# Substitutions in a minibinder for a lipocalin-like protein

The target is a lipocalin-like domain-containing protein from Bacteroidota.

Target sequence: MKRIILIAAVCIISTNLFSQTYKLETIFSDKVSETYLSHWKVIESTEENNINTFSLWGYQLYFDDWAKGAYETKYFKGNAKETFRFLTEINQFSEEYKNEDKVVTHIQGVQVRTMKQLGFKYTLVYDKENKVVCMFNQKQWQEMLNQFISYCDEMRIDYKL

Starting binder sequence: MVSKESLEALQRLLEKDYDDLSEEDVLMKKIRLVAAFIRRHGVDKGKAFGFKVSKNKYAVVYKKNGYIIVAVVRVN

Backbone model:
């Protein structure tokens, strides 16, 4: 009644009805933190304005329960070259300060910080409001960059500065 | 199997109006919500999620060959 569209079977066979079609490519994912590096790629469009961006983002639930509430966290958004620079600079920062705690920098306007706790070493990337962090060790940041490079090479996307 | 409560919560989130956001921002916000839901719970083959983007546009989100596909439908 007040629900216009339900989660249901949708038989959309003809693409002629669509003004835009996008494909979500997941470049990196971490299941524990529910954080993803994604590429939204337009496949087909008759519209002038199309989304074609890379995003580092998270989506988390309070108490692992949709009914208790959910929240989206946005850490970074950019084109391929901006994303390459962002990930490269994070990796350089992580390596340079790998043995230091609470070092703070800003990379493309995003707050980034080191954390050292009980022998574990992390680099924290803050969301736009500086309230929530995604937290990965050096190996995870390196893997994210490597998967980004591999994705761009496979897709023939020019990411080099 | 996805619980009834989780589906109902998703529907409430998808039915929200965001009068202060552009059409593009609404689309992206709801796409990310559905993508997060699919990643946690999956989606059966041949099933899809639908939501309103604007007065004249709806979106359908489904899985094809392991990829999440978003199709925007203009209703005139």
């Amino acid at each position: 009644m007040k629900r216009i569209i339900l989660i249901a079977a949708v038989c959309i066979i003809s693409t002629n009805l669509f003004s835009q079609t996008y494909k979500l490519e997941t470049i990196f994912s971490d299941k524990v933190s529910e954080t993803y590096l994604s590429h939204w790629k337009v496949i087909e469009s008759t519209e002038e304005n199309n989304i074609n961006t890379f995003s580092l983002w998270g989506y988390q639930l309070y108490f692992d329960d949709w009914a208790k509430g959910a929240y989206e966290t946005k850490y970074f958004k950019g084109n391929a070259k901006e994303t390459f620079r962002f990930l490269t600079e994070i990796n350089q920062f992580s390596e340079e300060y790998k043995n230091e705690d609470k070092v703070v920098t800003h990379i493309q306007g995003v707050q980034v910080r080191t954390m050292k706790q009980l022998g574990f070493k992390y680099t924290l990337v803050y969301d736009k409001e500086n309230k929530v962090v995604c937290m990965f060790n050096q190996k995870q940041w390196q893997e994210m960059l490597n998967q980004f490079i591999s994705y761009c090479d496979e897709m023939r996307i020019d990411y080099k500065l | 199997m996805v619980s009834k409560e989780s589906l109902e919560a998703l529907q409430r989130l998808l039915e929200k109006d965001y009068d202060d956001l552009s059409e593009e921002d609404v689309l992206m916000k709801k796409i990310r919500l559905v993508a997060a839901f699919i990643r946690r719970h999956g989606v059966d083959k041949g099933k899809a999620f639908g939501f309103k983007v604007s007065k004249n546009k709806y979106a359908v989100v489904y899985k094809k060959n392991g990829y999440i596909i978003v199709a925007v439908v203009r209703v005139n």

Every structure and binding effect described here is a computed prediction rather than a measurement.

## 1. V72A

V72, in the binder's third strand, makes backbone hydrogen bonds with target S19 and Q20 and rests against Q20. With alanine here, the candidate comes out behind in the prediction. The model cannot place it reliably on the target. Alanine keeps the same backbone groups, so the likely cost is valine's bulk and its preference for strands.

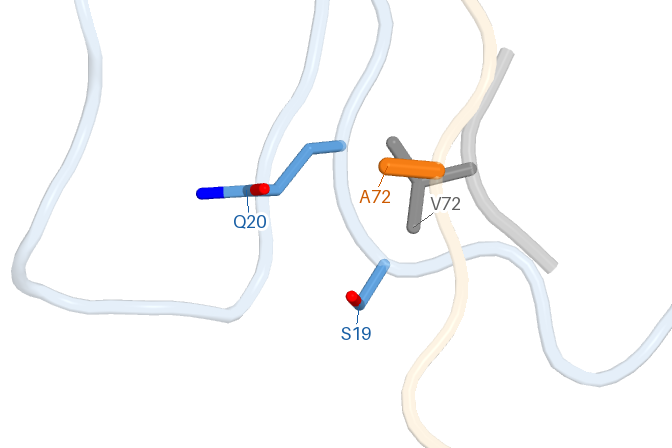
V72A beside target S19 and Q20, with the old side chain gray, the new one orange and target residues blue, as in all the close-ups. These views use one predicted model apiece and draw its polar contacts as dashes; the discussion ignores those that don't recur across predictions.

## 2. R74V

Farther along that strand, binder R74 forms a salt bridge with target E47. Replacing it with valine is predicted to weaken binding greatly, and the docking becomes uncertain. Valine has neither the charge nor the reach to pair with a glutamate, which may leave this end of the strand untethered.

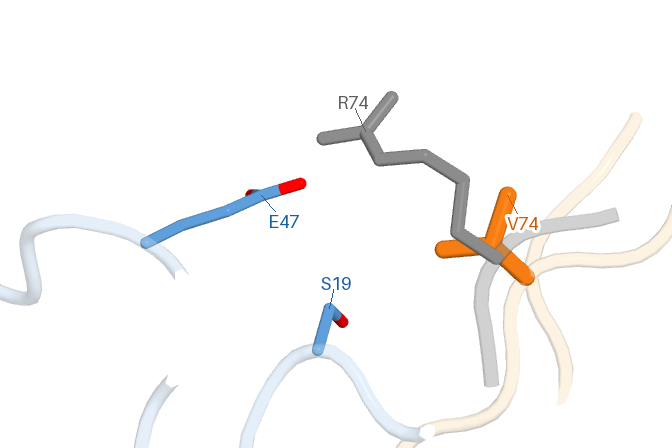
R74V with target S19 and E47.

## 3. V73F

Binder V73 lies against F18, in a target loop. The phenylalanine candidate is a poorer predicted binder than the baseline, with no dependable placement. Both side chains are hydrophobic, so I suspect shape: a ring may not fit where the compact valine does.

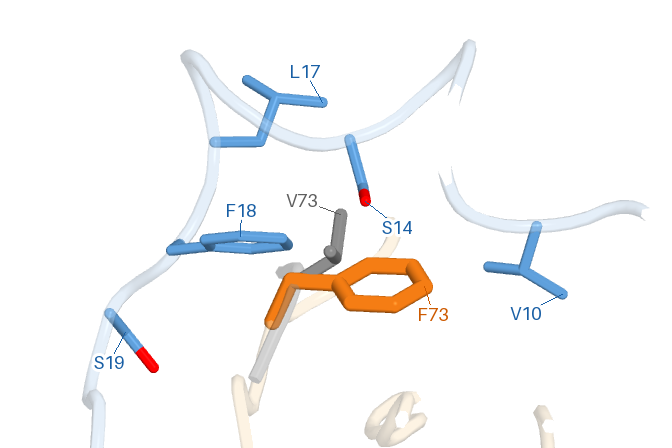
V73F among target V10, S14, L17, F18 and S19.

## 4. E15Q

In the binder's first helix, E15 touches target R3. Changing it to glutamine leaves predicted binding about level, and the baseline stays. Q15 makes no lasting contact with the target, which suggests that the glutamate was contributing little.

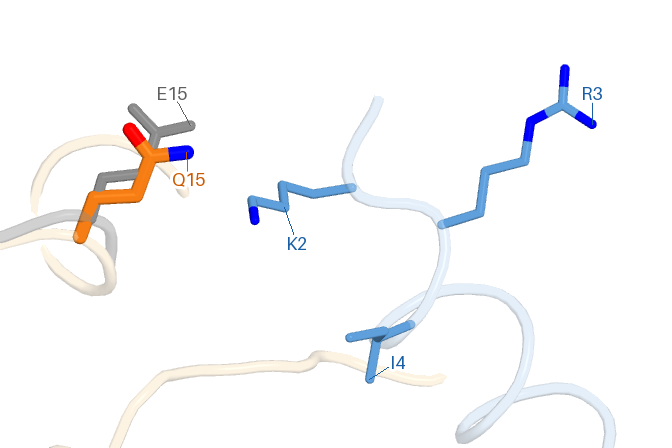
E15Q near target K2, R3 and I4.

## 5. H41L

H41, in the binder's second helix, both leans on target W66 and hydrogen-bonds to it. With leucine substituted, the candidate is less likely to bind, by the model, and finds no well-defined position. Leucine could cover an aromatic surface, but its side chain cannot hydrogen-bond, so histidine's polar ring probably matters.

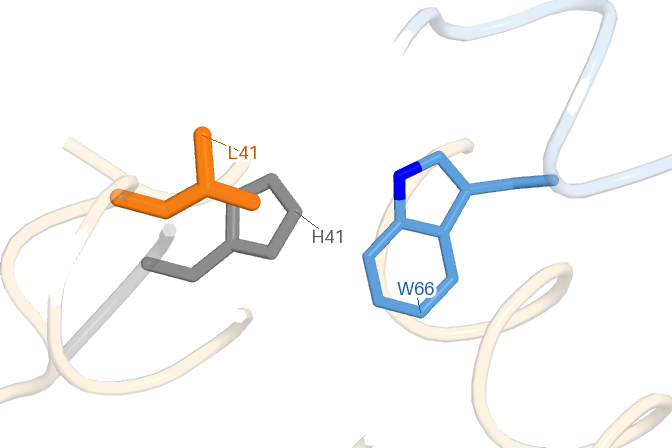
H41L next to target W66.

## 6. E24R

Earlier in the second helix, binder E24 sits against target I51. Arginine reverses its charge, and the candidate falls far behind in the prediction. No trustworthy complex emerges. Target K77 is nearby, so repulsion is a plausible cause, though the longer side chain could also crowd I51.

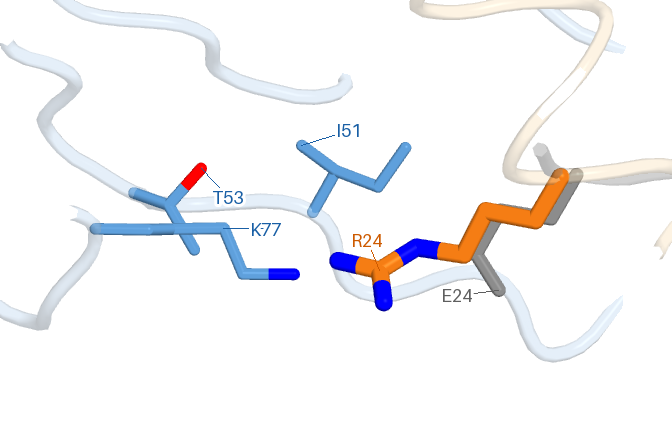
E24R with target I51, T53 and K77.

## 7. L7Y

Binder L7, in the first helix, has no consistent contact with the target. Tyrosine makes little difference to predicted binding and is not kept. It does not engage the target either. Elsewhere, binder D25 gains a salt bridge to target K77 and binder S6 leaves target W66, with no evident net effect.

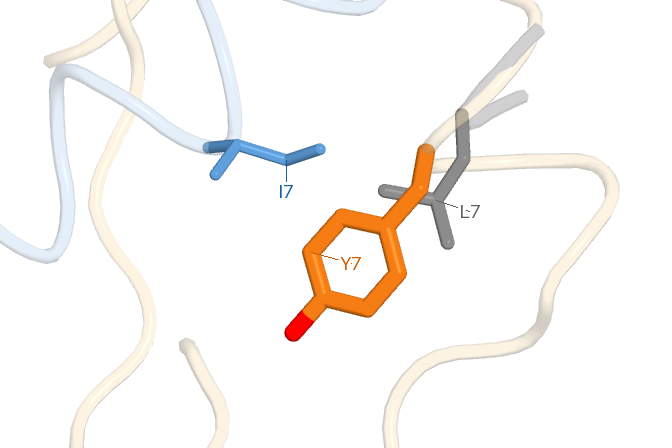
L7Y and target I7.

## 8. Q11W, K29R and V73N

This candidate changes all three binder segments that hold Q11, K29 and V73. Q11 touches and hydrogen-bonds to target R3, K29 forms a salt bridge with target E72, and V73 meets target F18. Together the substitutions are predicted to weaken binding, and the model is unsure where the binder sits. A polar asparagine may suit F18 poorly, but the bulky tryptophan or the reshaped positive charge could equally be responsible.

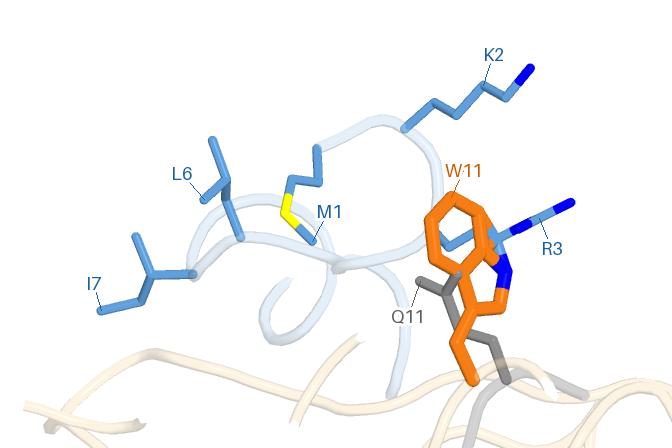
Q11W with target M1, K2, R3, L6 and I7.

## 9. E15D, K47R and V70A

Binder E15 touches target R3, while K47, in a binder loop, only grazes target A8 and A9. Binder V70, in the third strand, bonds backbone to backbone with target Y22 and contacts target W40. The combination comes out ahead in the prediction, and all three substitutions enter the baseline.

D15 makes a salt bridge with target R3, R47 has no persistent target contact, and A70 keeps the backbone bond but loses W40. Binder D25 also pairs with target K77, and binder V60 reaches target F18. Better charge pairing or a less crowded strand could explain the gain, but no single substitution can be credited.

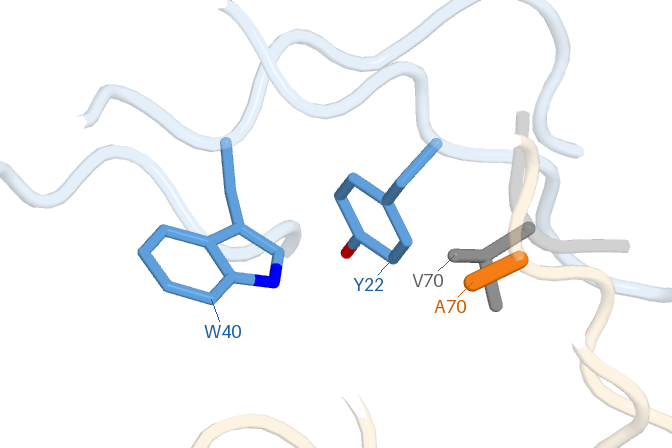
V70A with target Y22 and W40.

## 10. A71E

Binder A71, also in the third strand, lies against target F18. The glutamate candidate is a poorer predicted binder. E71 merely brushes target Q20 and T21, and the binder shifts. Binder K57 takes up contact with F18 as binder V60 loses it, and binder V72 loses its backbone bond to target S19. A larger, charged side chain seems to disturb the strand pairing.

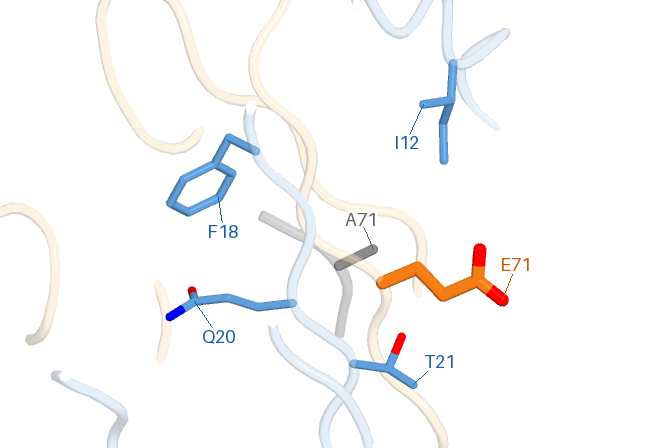
A71E among target I12, F18, Q20 and T21.

## 11. D25Y

In the baseline, D25 of the binder's second helix forms a salt bridge with target K77. Tyrosine makes the candidate much less likely to bind, by the model, and its placement is unreliable. As with E24R, an acid is removed near target lysines and a bulkier residue arrives. Either change could matter, especially since this bridge appeared in candidate 7 without a clear benefit.

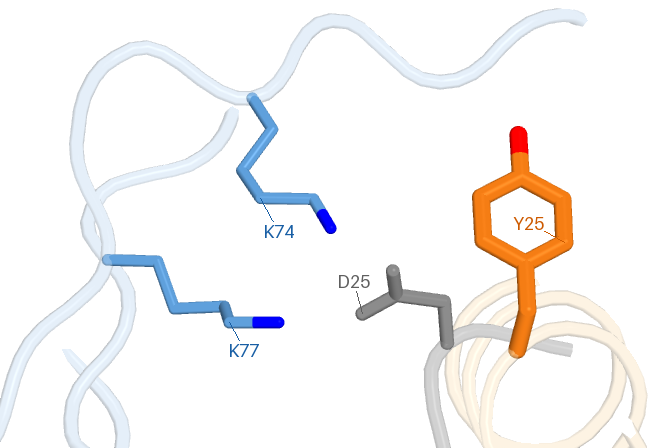
D25Y near target K74 and K77.

## 12. A71L

Binder A71, against target F18, now becomes leucine. This substitution is predicted to weaken binding. L71 only skims target S19, Q20 and T21, while binder K57 and R74 meet F18 in place of binder A71 and V60. Binder V72 loses its backbone bond to S19 and its packing against Q20. Since glutamate and leucine disrupt the same backbone bond, size is the likelier problem than charge.

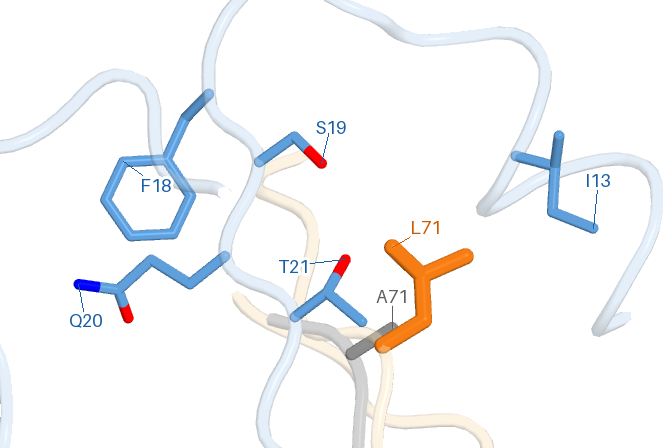
A71L with target I13, F18, S19, Q20 and T21.

## 13. Y67F, A70V and V73T

All three positions lie in the binder's third strand: Y67 contacts target K23, A70 pairs with the backbone of target Y22, and V73 touches target F18. The candidate comes out far behind in the prediction, without a credible docked position. Y67F removes a hydroxyl, A70V restores the starting residue, and V73T puts a hydroxyl near an aromatic ring. Their effects cannot be separated, although every candidate that replaces V73 has fared worse.

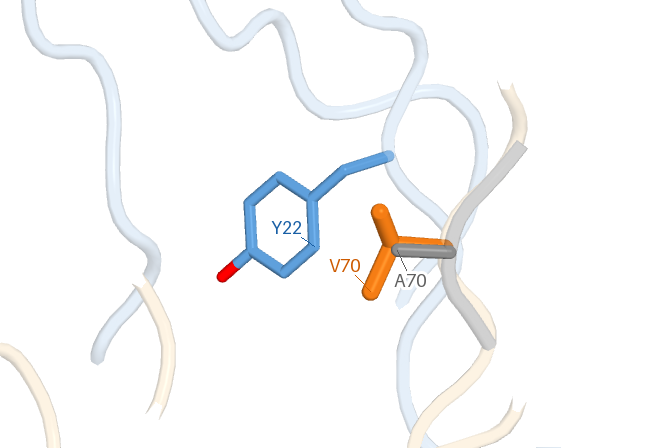
A70V beside target Y22.

## 14. R32Q

R32, midway along the binder's second helix, lies across target W40, W57 and E72 and forms a salt bridge with E72. Glutamine is predicted to strengthen binding, and this candidate becomes the baseline.

Q32 still touches both tryptophans and hydrogen-bonds to target W57 and E72. Binder E24 gains a hydrogen bond to target T53 and binder L27 meets target Y22, although binder R39 and V60 lose contacts. In the starting complex the arginine sits close to target K74, so a neutral amide may relieve repulsion while still satisfying E72.

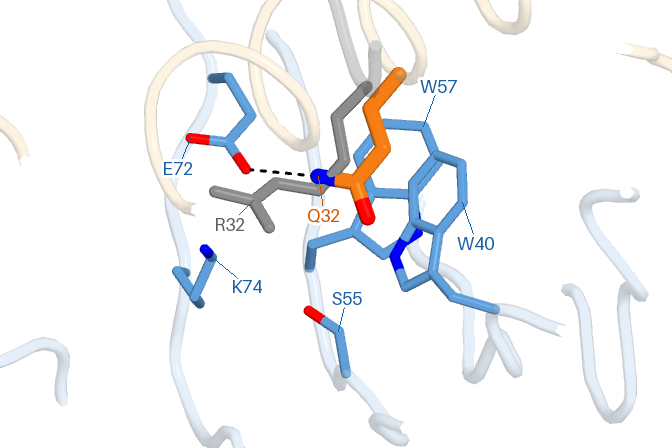
R32Q among target W40, S55, W57, E72 and K74.

## 15. M28L

One helical turn away, binder M28 contacts target W40, I51, T53 and K77. Leucine gives a better predicted binder and is carried forward. L28 keeps W40, I51 and T53 but no longer reaches K77. Binder A70 now touches target W40, while binder L27 leaves target Y22. The shorter, less flexible leucine may fit this largely nonpolar patch more snugly.

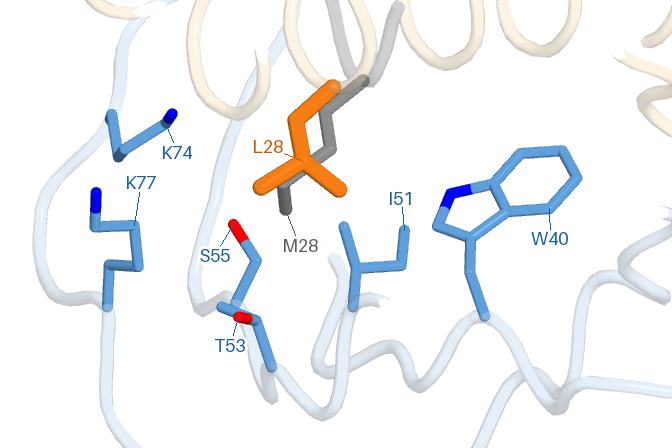
M28L with target W40, I51, T53, S55, K74 and K77.

## 16. R40H

Late in the second helix, binder R40 forms a salt bridge with target E34 and rests on target L61. With histidine, the prediction is essentially unchanged, so the baseline keeps arginine. H40 retains L61 but loses the bridge. Binder Q32 gains a hydrogen bond to target S55, and binder L28 loses target T53. Either the bridge adds little or the rearrangement offsets its loss.

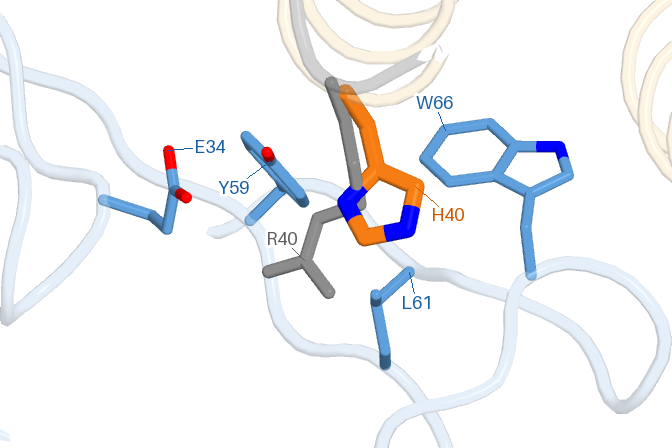
R40H with target E34, Y59, L61 and W66.

## 17. I31V

Binder I31, in the same helix, sits against target W40. Valine, one carbon smaller, makes the candidate more likely to bind, by the model, and it is kept.

V31 touches target L24 as well as W40. Binder L27 settles against target Y22 and W40, and binder R39 hydrogen-bonds to target S29. In exchange, binder E24 and L28 lose target T53, and binder Q32 loses W40. Trimming the side chain probably lets the helix seat differently around the tryptophan.

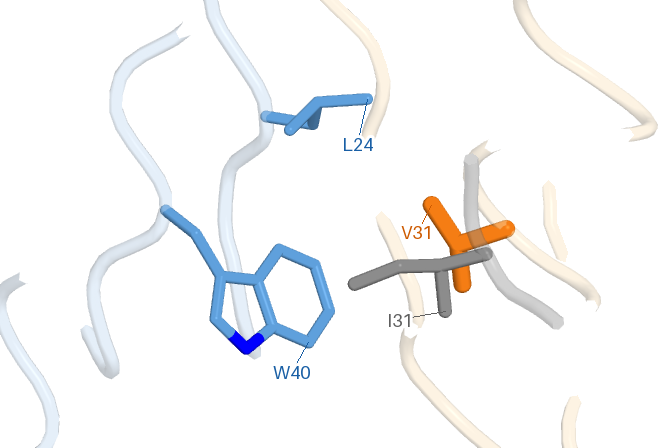
I31V with target L24 and W40.

## The resulting design

Candidate 17 is the best overall, carrying E15D, M28L, I31V, R32Q, K47R and V70A. It comes out far ahead of the start in the prediction, and its interface is modelled with confidence.

Final binder sequence: MVSKESLEALQRLLDKDYDDLSEEDVLLKKVQLVAAFIRRHGVDKGRAFGFKVSKNKYAVVYKKNGYIIAAVVRVN

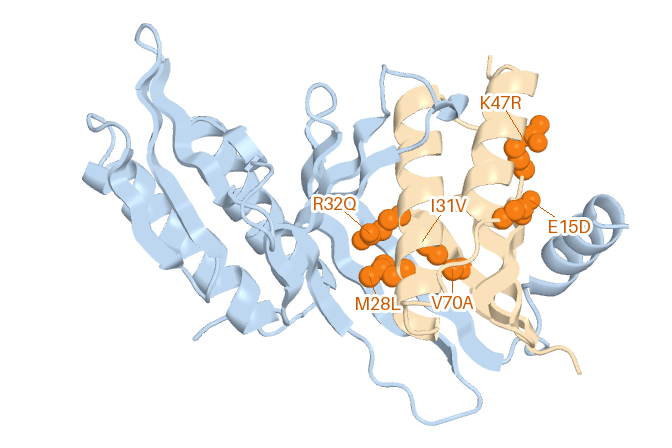
The final complex, with the target pale blue, the binder pale orange and side chains that differ from the start as orange spheres.

## What this target wants from a binder

The predictions favor a binder strand paired with the target's backbone, using binder I68, A70 and V72 against target L24, Y22, Q20 and S19. Side chains here do best when compact: alanine at binder position 71 and valine at 72 and 73. Avoid enlarging 71 or 73 beside target F18, or trimming 72.

They also favor a helix laid over the target's aromatic residues. Binder L27, L28 and V31 offer modest hydrophobic side chains to target W40, and at position 32, against target W57, neutral glutamine is preferred to arginine. Target W66 is covered by binder A9, L10, L13, L33, F37 and H41, with histidine adding a hydrogen bond that leucine cannot.

Among the charges, the predictions favor keeping binder E24, D25 and R74. Replacing each is very costly in the model, although the D25 and R74 bridges are not evident in the final complex. Binder K29 pairs with target E72, and binder R40 with target E34 and D64, though histidine is tolerated at 40. Above all, avoid bulky or positive replacements for the acids near target K77.